# Fitting a minibinder to a Flavobacteriaceae lipocalin-like protein

The site on this target, a lipocalin-like protein from Flavobacteriaceae, mixes aromatic rings with charged and polar groups across its strands and loops. A binder has to cover the nonpolar surface while giving each polar group it buries a partner to replace the displaced water. All structures and binding effects here are computed, and none comes from an experiment.

Target sequence: MKNILKNTLLILVSIMLFNCADDDNNENTGQNDIIGEWRLTSGSFYNGADKFAFFNEDNTLDILRETTDNFKGNYHTSYTIDGSEITIEGLSQSGSITYTYILENGILALTSEFTSATLEKVASNTPILSDWITPLEIQEEGNAPWEGSVDIAFNYNKTQLLYGTTNGGDYIALISPTTFKEVGQITTTRAAYAVEVEKYSGSDKYIFQSDNGFDRFYGYFENINTLGVTSAALGSWIKGLASVNNTQIWVASSNQARLYLYNYFTMEIEDSIALEVQPKGLDYQNGLLYVCDGNFLHKCQTTPNFEVIESYGISNFKIKGAAFDGTNFWVNGYNSNEEVYKIIKTNLTL

Starting minibinder, 87 residues: MSVKLSPEDQRRLFNAFENRFEEKPNLTQDMIKNNYLSGKYTKEDVGKAVLKKLKIPKGIKLTPEELQEKFFEFFDENKDKLFAGRR

A model of the two together, with the target as the first chain:
């Protein structure tokens, strides 16, 4: 894609181009008139609040979509053109959807058995999409010492990052935020998945973790590494934990597509929020919940209603977890362009 | 039929499979799900798509055929989790 627009738009386009070319290619290039950037003016490709579509020269298609609770997502798939028909792959559980299309004067009209959509071409000299995604700027970064990270958390005094390794070792890795090297371990009786540090000013705070294949999270006393909390069942893929205070924690149950507010003193679920995404790493700051999914860190209110307030993104970077160092948010995840796991200090503040 | 791994090595390998799927863009994950559920992809096609560029965990040695068989075990046990929660 060769859209030369504002820097924000280039970042969005780069996010859209973390592509499936290394997975499955459709090499059949369609009509040149459809290639480019389109804004939906009515309807959708299937079911959802589709906003933009980017038809690429390599017969791939990127769709920007927003859920009903405002999670932003990007979808990359393929399309083929045969006469007056476009077939788009992977949009439904039945597989592909075939549309009859009409393309005239920068207007693209699509009609299928199930849906219709109208799109207008984005002009080459018009700023596109900068208000849809807030880019995260990278202030510092390093290669993570472990692959497959799920979540991160700062220790209480912000001198070390706790890092969930997912590789089967019974420990949480401790990483220097200045060298990005592993400098220690917290040995537990379970492989670390999500990790979190209790918001408690005393010396005997919990270190929380989940474990792959188990349906709950665990809390270990930091100073003596002794198990003190075993939660109720909350789902077997807990990929995010965010301490609220010394009794409450937010839990991302990815396989259930849910967030739980859990009280680990009373052993009760105090709130449960169904999501349209599988939530990953979490962080909680100043009454706001930060939820990772896709290339995005989503700032969410949890009261009076759950709502995504703003979404932040990094080009070519699948965000797995987030942590706050007292000034800046940090994220970890997978850089698809470099094909490595990274830890990134971002410009995002409260 | 599948090669036997220690419980620890199997856990490490299955985590690597899960991670490789999650490294894919969200829409690629949805495409794999929808193509499998529609019958356009077999389990072999899913494995080919997911395992492209997989880094096998240190100390585990598998032939390509053994790796595919292990992926089928993983997939049969976990596909409902992998495919949950998408619109």

The starting design has no reliably predicted position on the target. Each candidate is made from the best design so far and compared with it.

## 1. K24L/N26D

With K24L in the loop after helix 1 and N26D in helix 2, predicted affinity increases. The binder now takes a defined position, in which the backbone of its Leu24 hydrogen-bonds to target Lys318 and its Asp26 forms a salt bridge with the same lysine. Engaging this amine plausibly helps locate the binder, although neither swap can be credited alone. Both are carried forward.

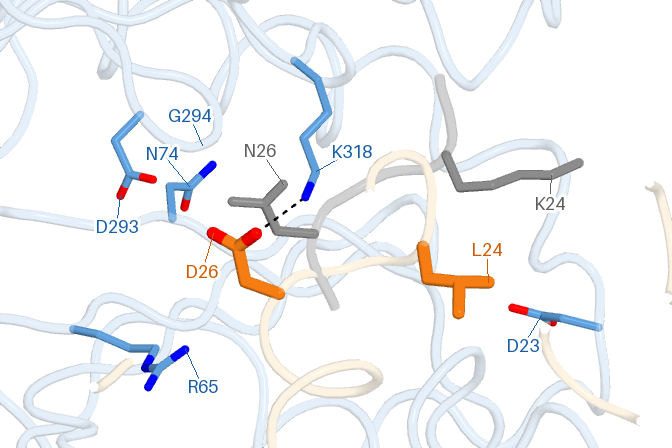
K24L/N26D near target Arg65, Asn74, Asp293 and Lys318, with old side chains gray, new ones orange and target residues blue. Each close-up shows one of several predicted models, with close polar atoms joined by dashes; only those that persist from model to model count as bonds in the text.

## 2. F74Q

The helix 4 swap F74Q underperforms in silico. Binder Phe74 only grazes target Trp237, yet with glutamine there the binder can no longer be placed reliably. So small a contact hardly explains the result; the ring may instead support the binder's own fold. Phenylalanine stays.

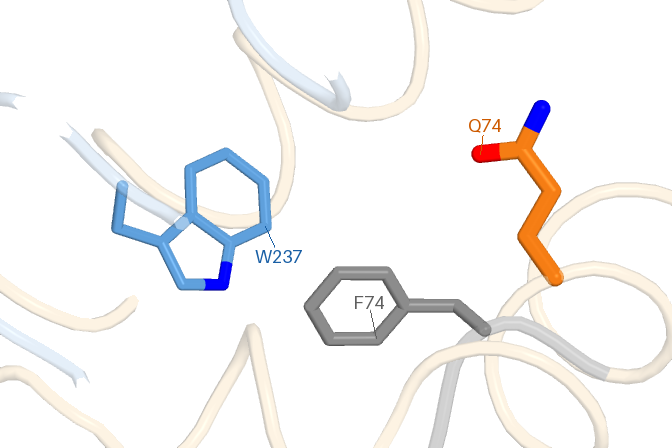
F74Q beside target Trp237.

## 3. F72L

F72L, also in helix 4, leaves predicted affinity essentially unchanged. Neither side chain keeps a lasting contact with the target. Elsewhere, binder Arg86 loses its backbone hydrogen bond and packing with target Glu276, at no evident net cost. The swap is not adopted.

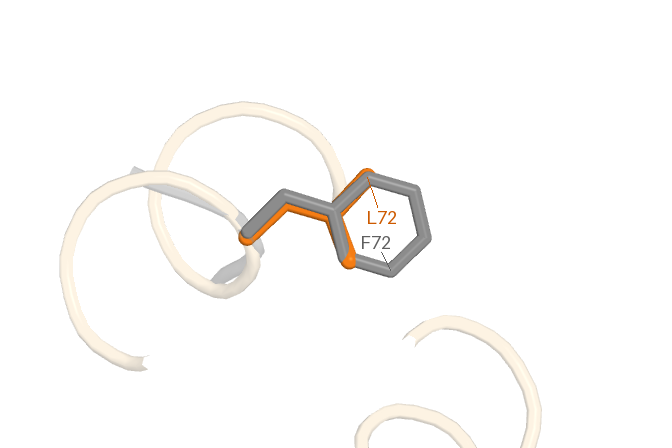
F72L, with no target residue near enough to draw.

## 4. P25N

The candidate carrying P25N, in the loop before helix 2, performs about level with the best design so far in silico. Binder Pro25 rests against target Tyr75, whereas asparagine hydrogen-bonds to the backbone of target His76. Binder Lys40 gains a salt bridge to target Glu113, but binder Asn35 and Tyr41 lose contacts with target Tyr46 and Gln93, respectively. The exchanges appear to cancel, and proline is kept.

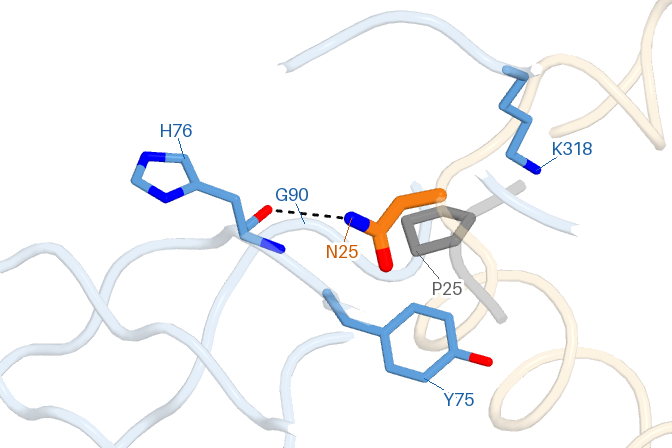
P25N with target Tyr75, His76, Gly90 and Lys318.

## 5. L27F

Predicted affinity holds roughly steady with L27F in helix 2. Binder Leu27 lies against target Tyr75 and Leu91. Phenylalanine keeps both and also reaches target Tyr46 and Ile63, while binder Arg11 picks up packing with target Ala191. This hydrophobic patch accommodates a ring here, but leucine seems to serve it equally well and remains in place.

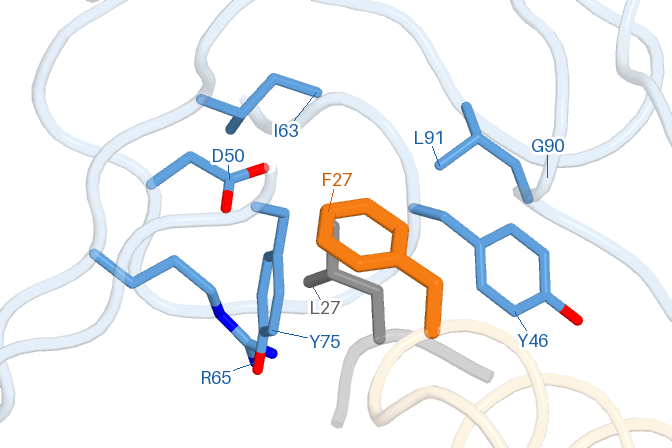
L27F among target Tyr46, Ile63, Tyr75 and Leu91.

## 6. E18Y

E18Y in helix 1 decreases predicted affinity. Binder Glu18 hydrogen-bonds to target Tyr193, lies against target Trp237 and forms a salt bridge with target Lys239. With tyrosine, the model finds no dependable arrangement of the complex. A bulky neutral ring cannot replace the charge pairing and may not fit the space, so glutamate is retained.

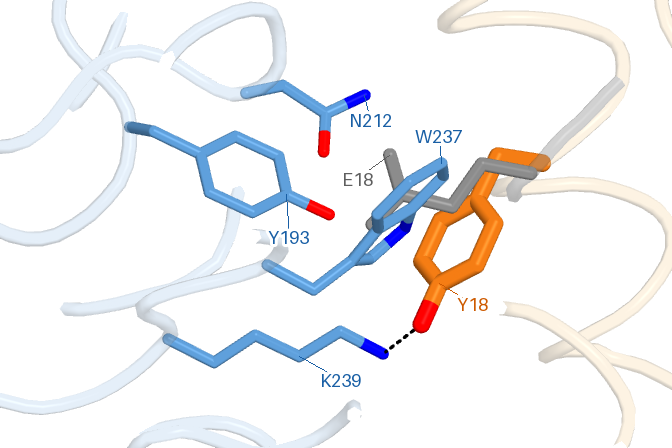
E18Y with target Tyr193, Asn212, Trp237 and Lys239.

## 7. R87F

R87F, at the binder's C-terminus, increases predicted affinity by a large margin. Binder Arg87 has a salt bridge to target Asp293, but also sits near the like charges of target Lys280 and Lys318. Phenylalanine instead settles against target Arg65 and Val277. The gain probably combines relief from repulsion with new packing, since an aromatic ring suits both a valine and the flat face of an arginine.

Contacts around target Tyr75 also shift: binder Asp26 now packs against it and binder Asp30 hydrogen-bonds to it, while binder Pro25 lets go. The swap is carried forward.

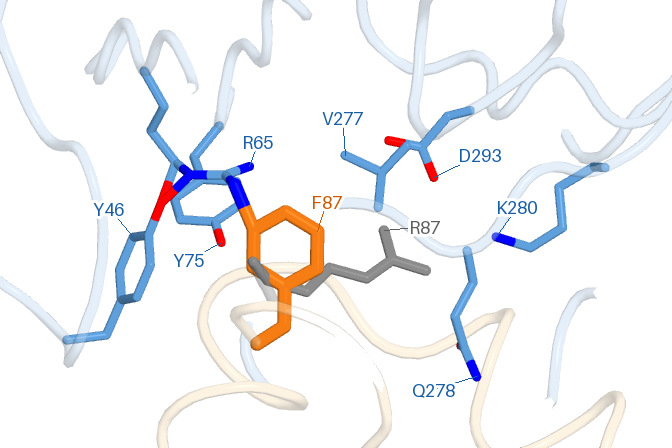
R87F near target Arg65, Val277, Lys280 and Asp293.

## 8. R86L

Next door in the terminal loop, R86L underperforms in silico. Binder Arg86 packs against target Glu276 and shares a backbone-to-backbone hydrogen bond with it, whereas leucine holds no persistent contact. Binder Asp30 also loses its bond to target Tyr75, and binder Tyr41 replaces binder Leu27 against target Leu91. Because F72L loses the same contacts with target Glu276 without penalty, these wider shifts may contribute. Arginine stays.

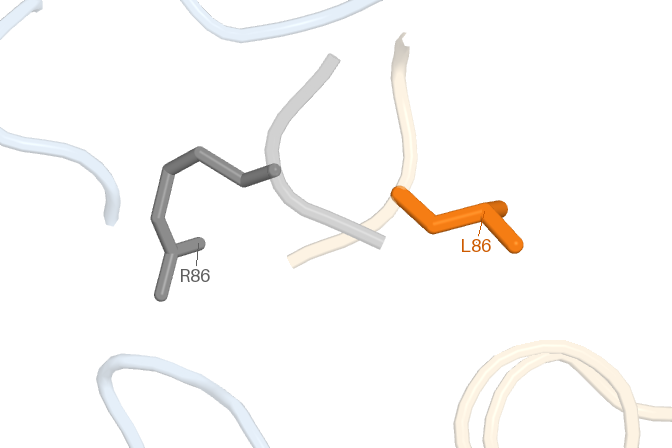
R86L, with the old binder laid onto the new pose and no target residue close enough to draw.

## 9. N15L

Predicted affinity decreases when helix 1 takes the swap N15L. Binder Asn15 hydrogen-bonds to target Thr166, including its backbone, and to target Asn212. Leucine is similar in size and packs against target Thr166 and Tyr193, but its side chain cannot make those bonds, which likely accounts for the loss. Binder Ala84 gains a backbone bond to target Gln278, while binder Asp30 loses its bond to target Tyr75. The swap is dropped.

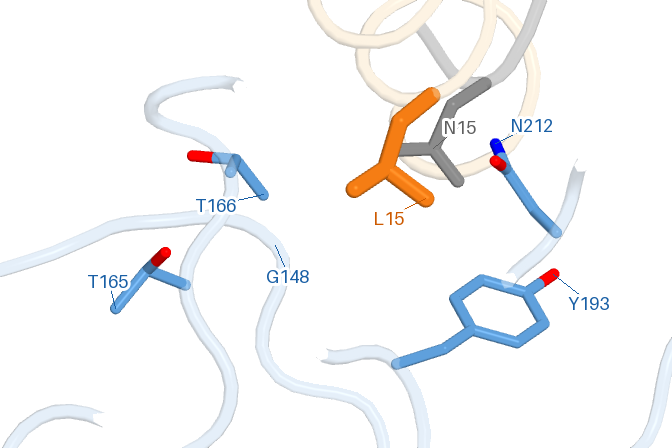
N15L with target Thr166, Tyr193 and Asn212.

## 10. D26N

D26N restores the starting residue in helix 2 and far outperforms the best design so far in silico. Binder Asp26 packs against target Tyr75 and pairs its charge with target Lys318. Asparagine keeps the packing and hydrogen-bonds to target Asn295, Lys318 and Asn74, including the Asn74 backbone. An amide both donates and accepts hydrogen bonds, which probably suits this polar cluster better than a carboxylate that only accepts.

Nearby, binder Leu27 trades target Leu91 for Thr77, binder Met31 gains target Gly90 and Gly95, and binder Lys40 leaves target Phe114. The starting design also has Asn26 yet cannot be placed, so this network seems to need Leu24, Phe87 or both in the binder. The swap is carried forward.

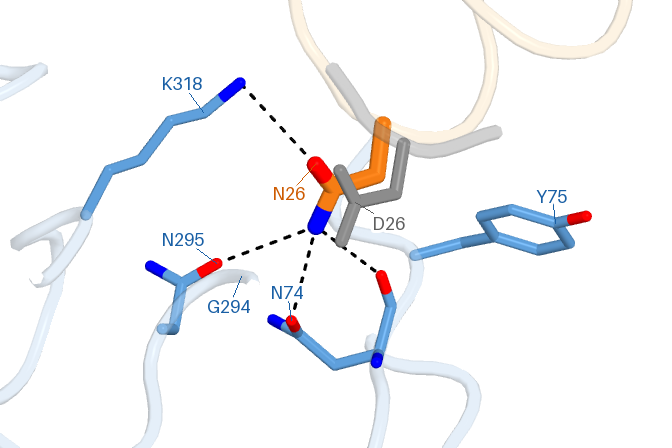
D26N among target Asn74, Tyr75, Asn295 and Lys318.

## 11. E23W/L27F

Combining E23W, at the end of helix 1, with L27F sharply decreases predicted affinity. Binder Glu23 lies against target Tyr334 and Tyr341 and hydrogen-bonds to the latter, while binder Leu27 contacts target Tyr46, Tyr75, Thr77 and Gly90. After the swaps, no trustworthy binding geometry emerges. The earlier neutrality of L27F points toward the bulky tryptophan, but that was in a different background, so the cause is uncertain. Neither swap is kept.

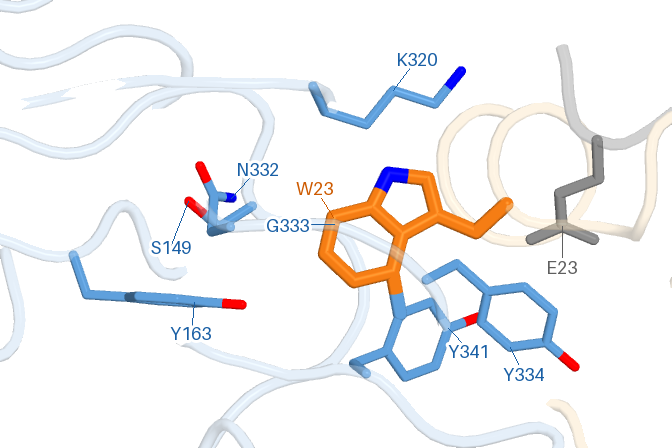
E23W near target Lys320, Tyr334 and Tyr341.

## 12. N26Y

The N26Y candidate underperforms severely in silico. Binder Asn26 ties helix 2 to target Asn74, Asn295 and Lys318, and with tyrosine the binder's placement becomes uncertain. The ring is probably too large for this cluster, and its distant hydroxyl is a poor substitute for a compact amide. Asparagine remains.

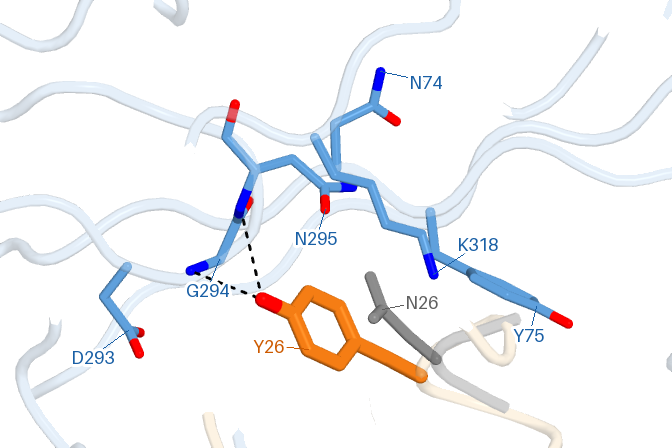
N26Y with target Asn74, Tyr75, Asn295 and Lys318.

## 13. K52I

With K52I in helix 3, predicted affinity decreases. Binder Lys52 just brushes target Ser92, and isoleucine has no stable target contact. Elsewhere, binder Ala84 loses its packing against target Asn255. These small changes do not clearly explain the outcome, and lysine is kept.

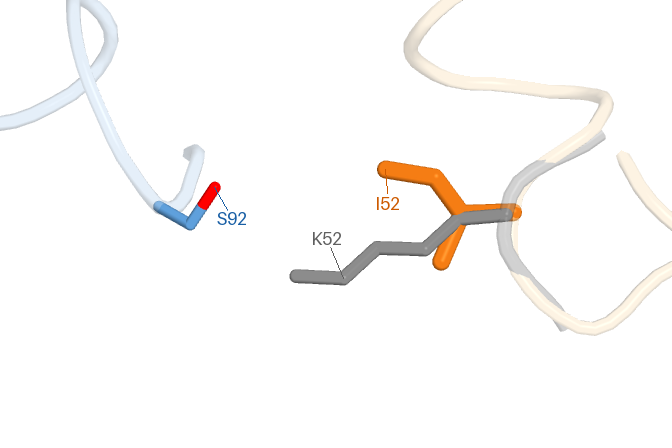
K52I beside target Ser92.

## 14. N34F

A large decrease in predicted affinity follows N34F in helix 2. Binder Asn34 hydrogen-bonds to target Tyr46 and Asn47 and rests against that tyrosine, whereas phenylalanine finds no steady partner.

Binder Asn26 also loses a bond to target Asn74, binder Met31 leaves target Gly90, and binder Phe87 trades target Ala49 for Asn47. A new bond from binder Glu18 to target Asn212 evidently does not compensate. Removing this polar anchor may unsettle much of helix 2, and the swap is discarded.

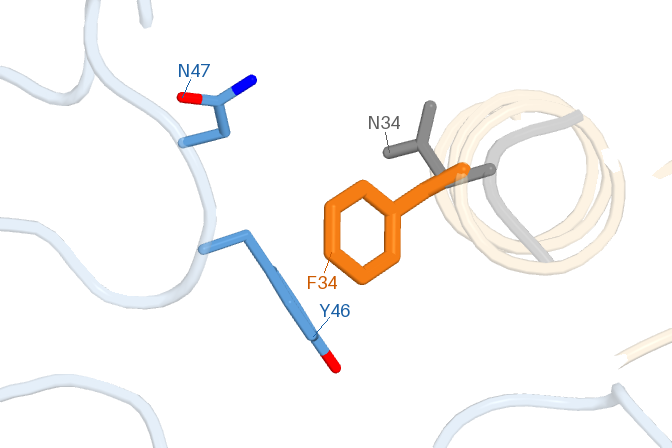
N34F with target Tyr46 and Asn47.

## 15. N19S/E23Q

The helix 1 pair N19S/E23Q underperforms by a wide margin in silico. Binder Asn19 lightly touches target Gly148, Thr166, Lys320 and Tyr341, and serine still brushes target Gly148 and Tyr341. Binder Gln23 preserves glutamate's packing against target Tyr334 and Tyr341 and its hydrogen bond to the latter.

Farther away, binder Asn15 loses packing with target Thr166, and binder Asn26 and Asn34 lose bonds to target Asn74 and Asn47, respectively. The modest local changes explain little, but the scattered losses suggest a shift in how the binder sits. Neither swap can be blamed alone, and neither is kept.

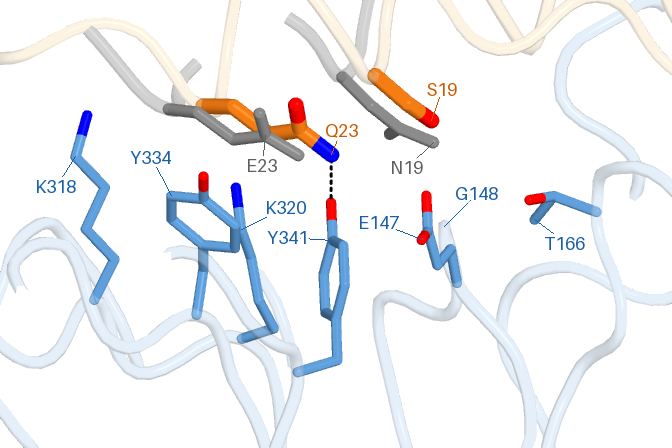
N19S/E23Q near target Gly148, Thr166, Lys320, Tyr334 and Tyr341.

## The resulting design

The overall best is candidate 10. It differs from the start only by K24L/R87F, since position 26 returns to asparagine. It far outperforms the starting design in silico, and its interface is predicted with confidence.

Final sequence: MSVKLSPEDQRRLFNAFENRFEELPNLTQDMIKNNYLSGKYTKEDVGKAVLKKLKIPKGIKLTPEELQEKFFEFFDENKDKLFAGRF

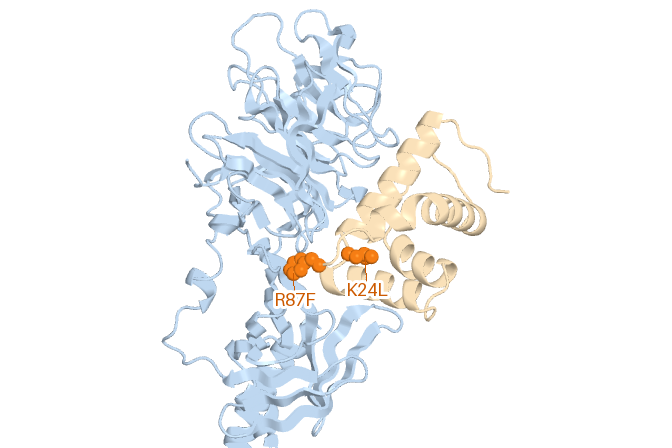
The whole final complex, with the target pale blue, the binder pale orange and the K24L/R87F side chains as orange spheres.

## What this target wants from a binder

Along helix 1, the predictions favor polar side chains matched to specific partners. Binder Asn15 offers an amide to target Thr166 and Asn212, and binder Glu18 offers a carboxylate to target Tyr193 and Lys239. Binder Glu23, against target Tyr334 and Tyr341, is best kept together with binder Asn19, although neither is tested alone. Modelled salt bridges, untested by any swap, also join binder Arg11 to target Asp170 and binder Glu22 to target Lys239 and Lys320.

In helix 2, they favor compact amides at binder positions 26 and 34, flanking the hydrophobic Leu27 and Met31 that cover target Tyr46 and Gly90. Just before this helix, binder Leu24 meets target Lys318 through its backbone. At the C-terminus, they favor binder Arg86 beside target Glu276, followed by a neutral aromatic residue at position 87 against target Arg65 and Val277.

The predictions argue against a positive side chain at binder position 87, near target Lys280 and Lys318, and against replacing the hydrogen-bonding residues at binder positions 15, 18, 26 and 34 with nonpolar or aromatic ones. They also favor keeping binder Lys52 and Phe74, so sparse contact with the target does not make a position free to change.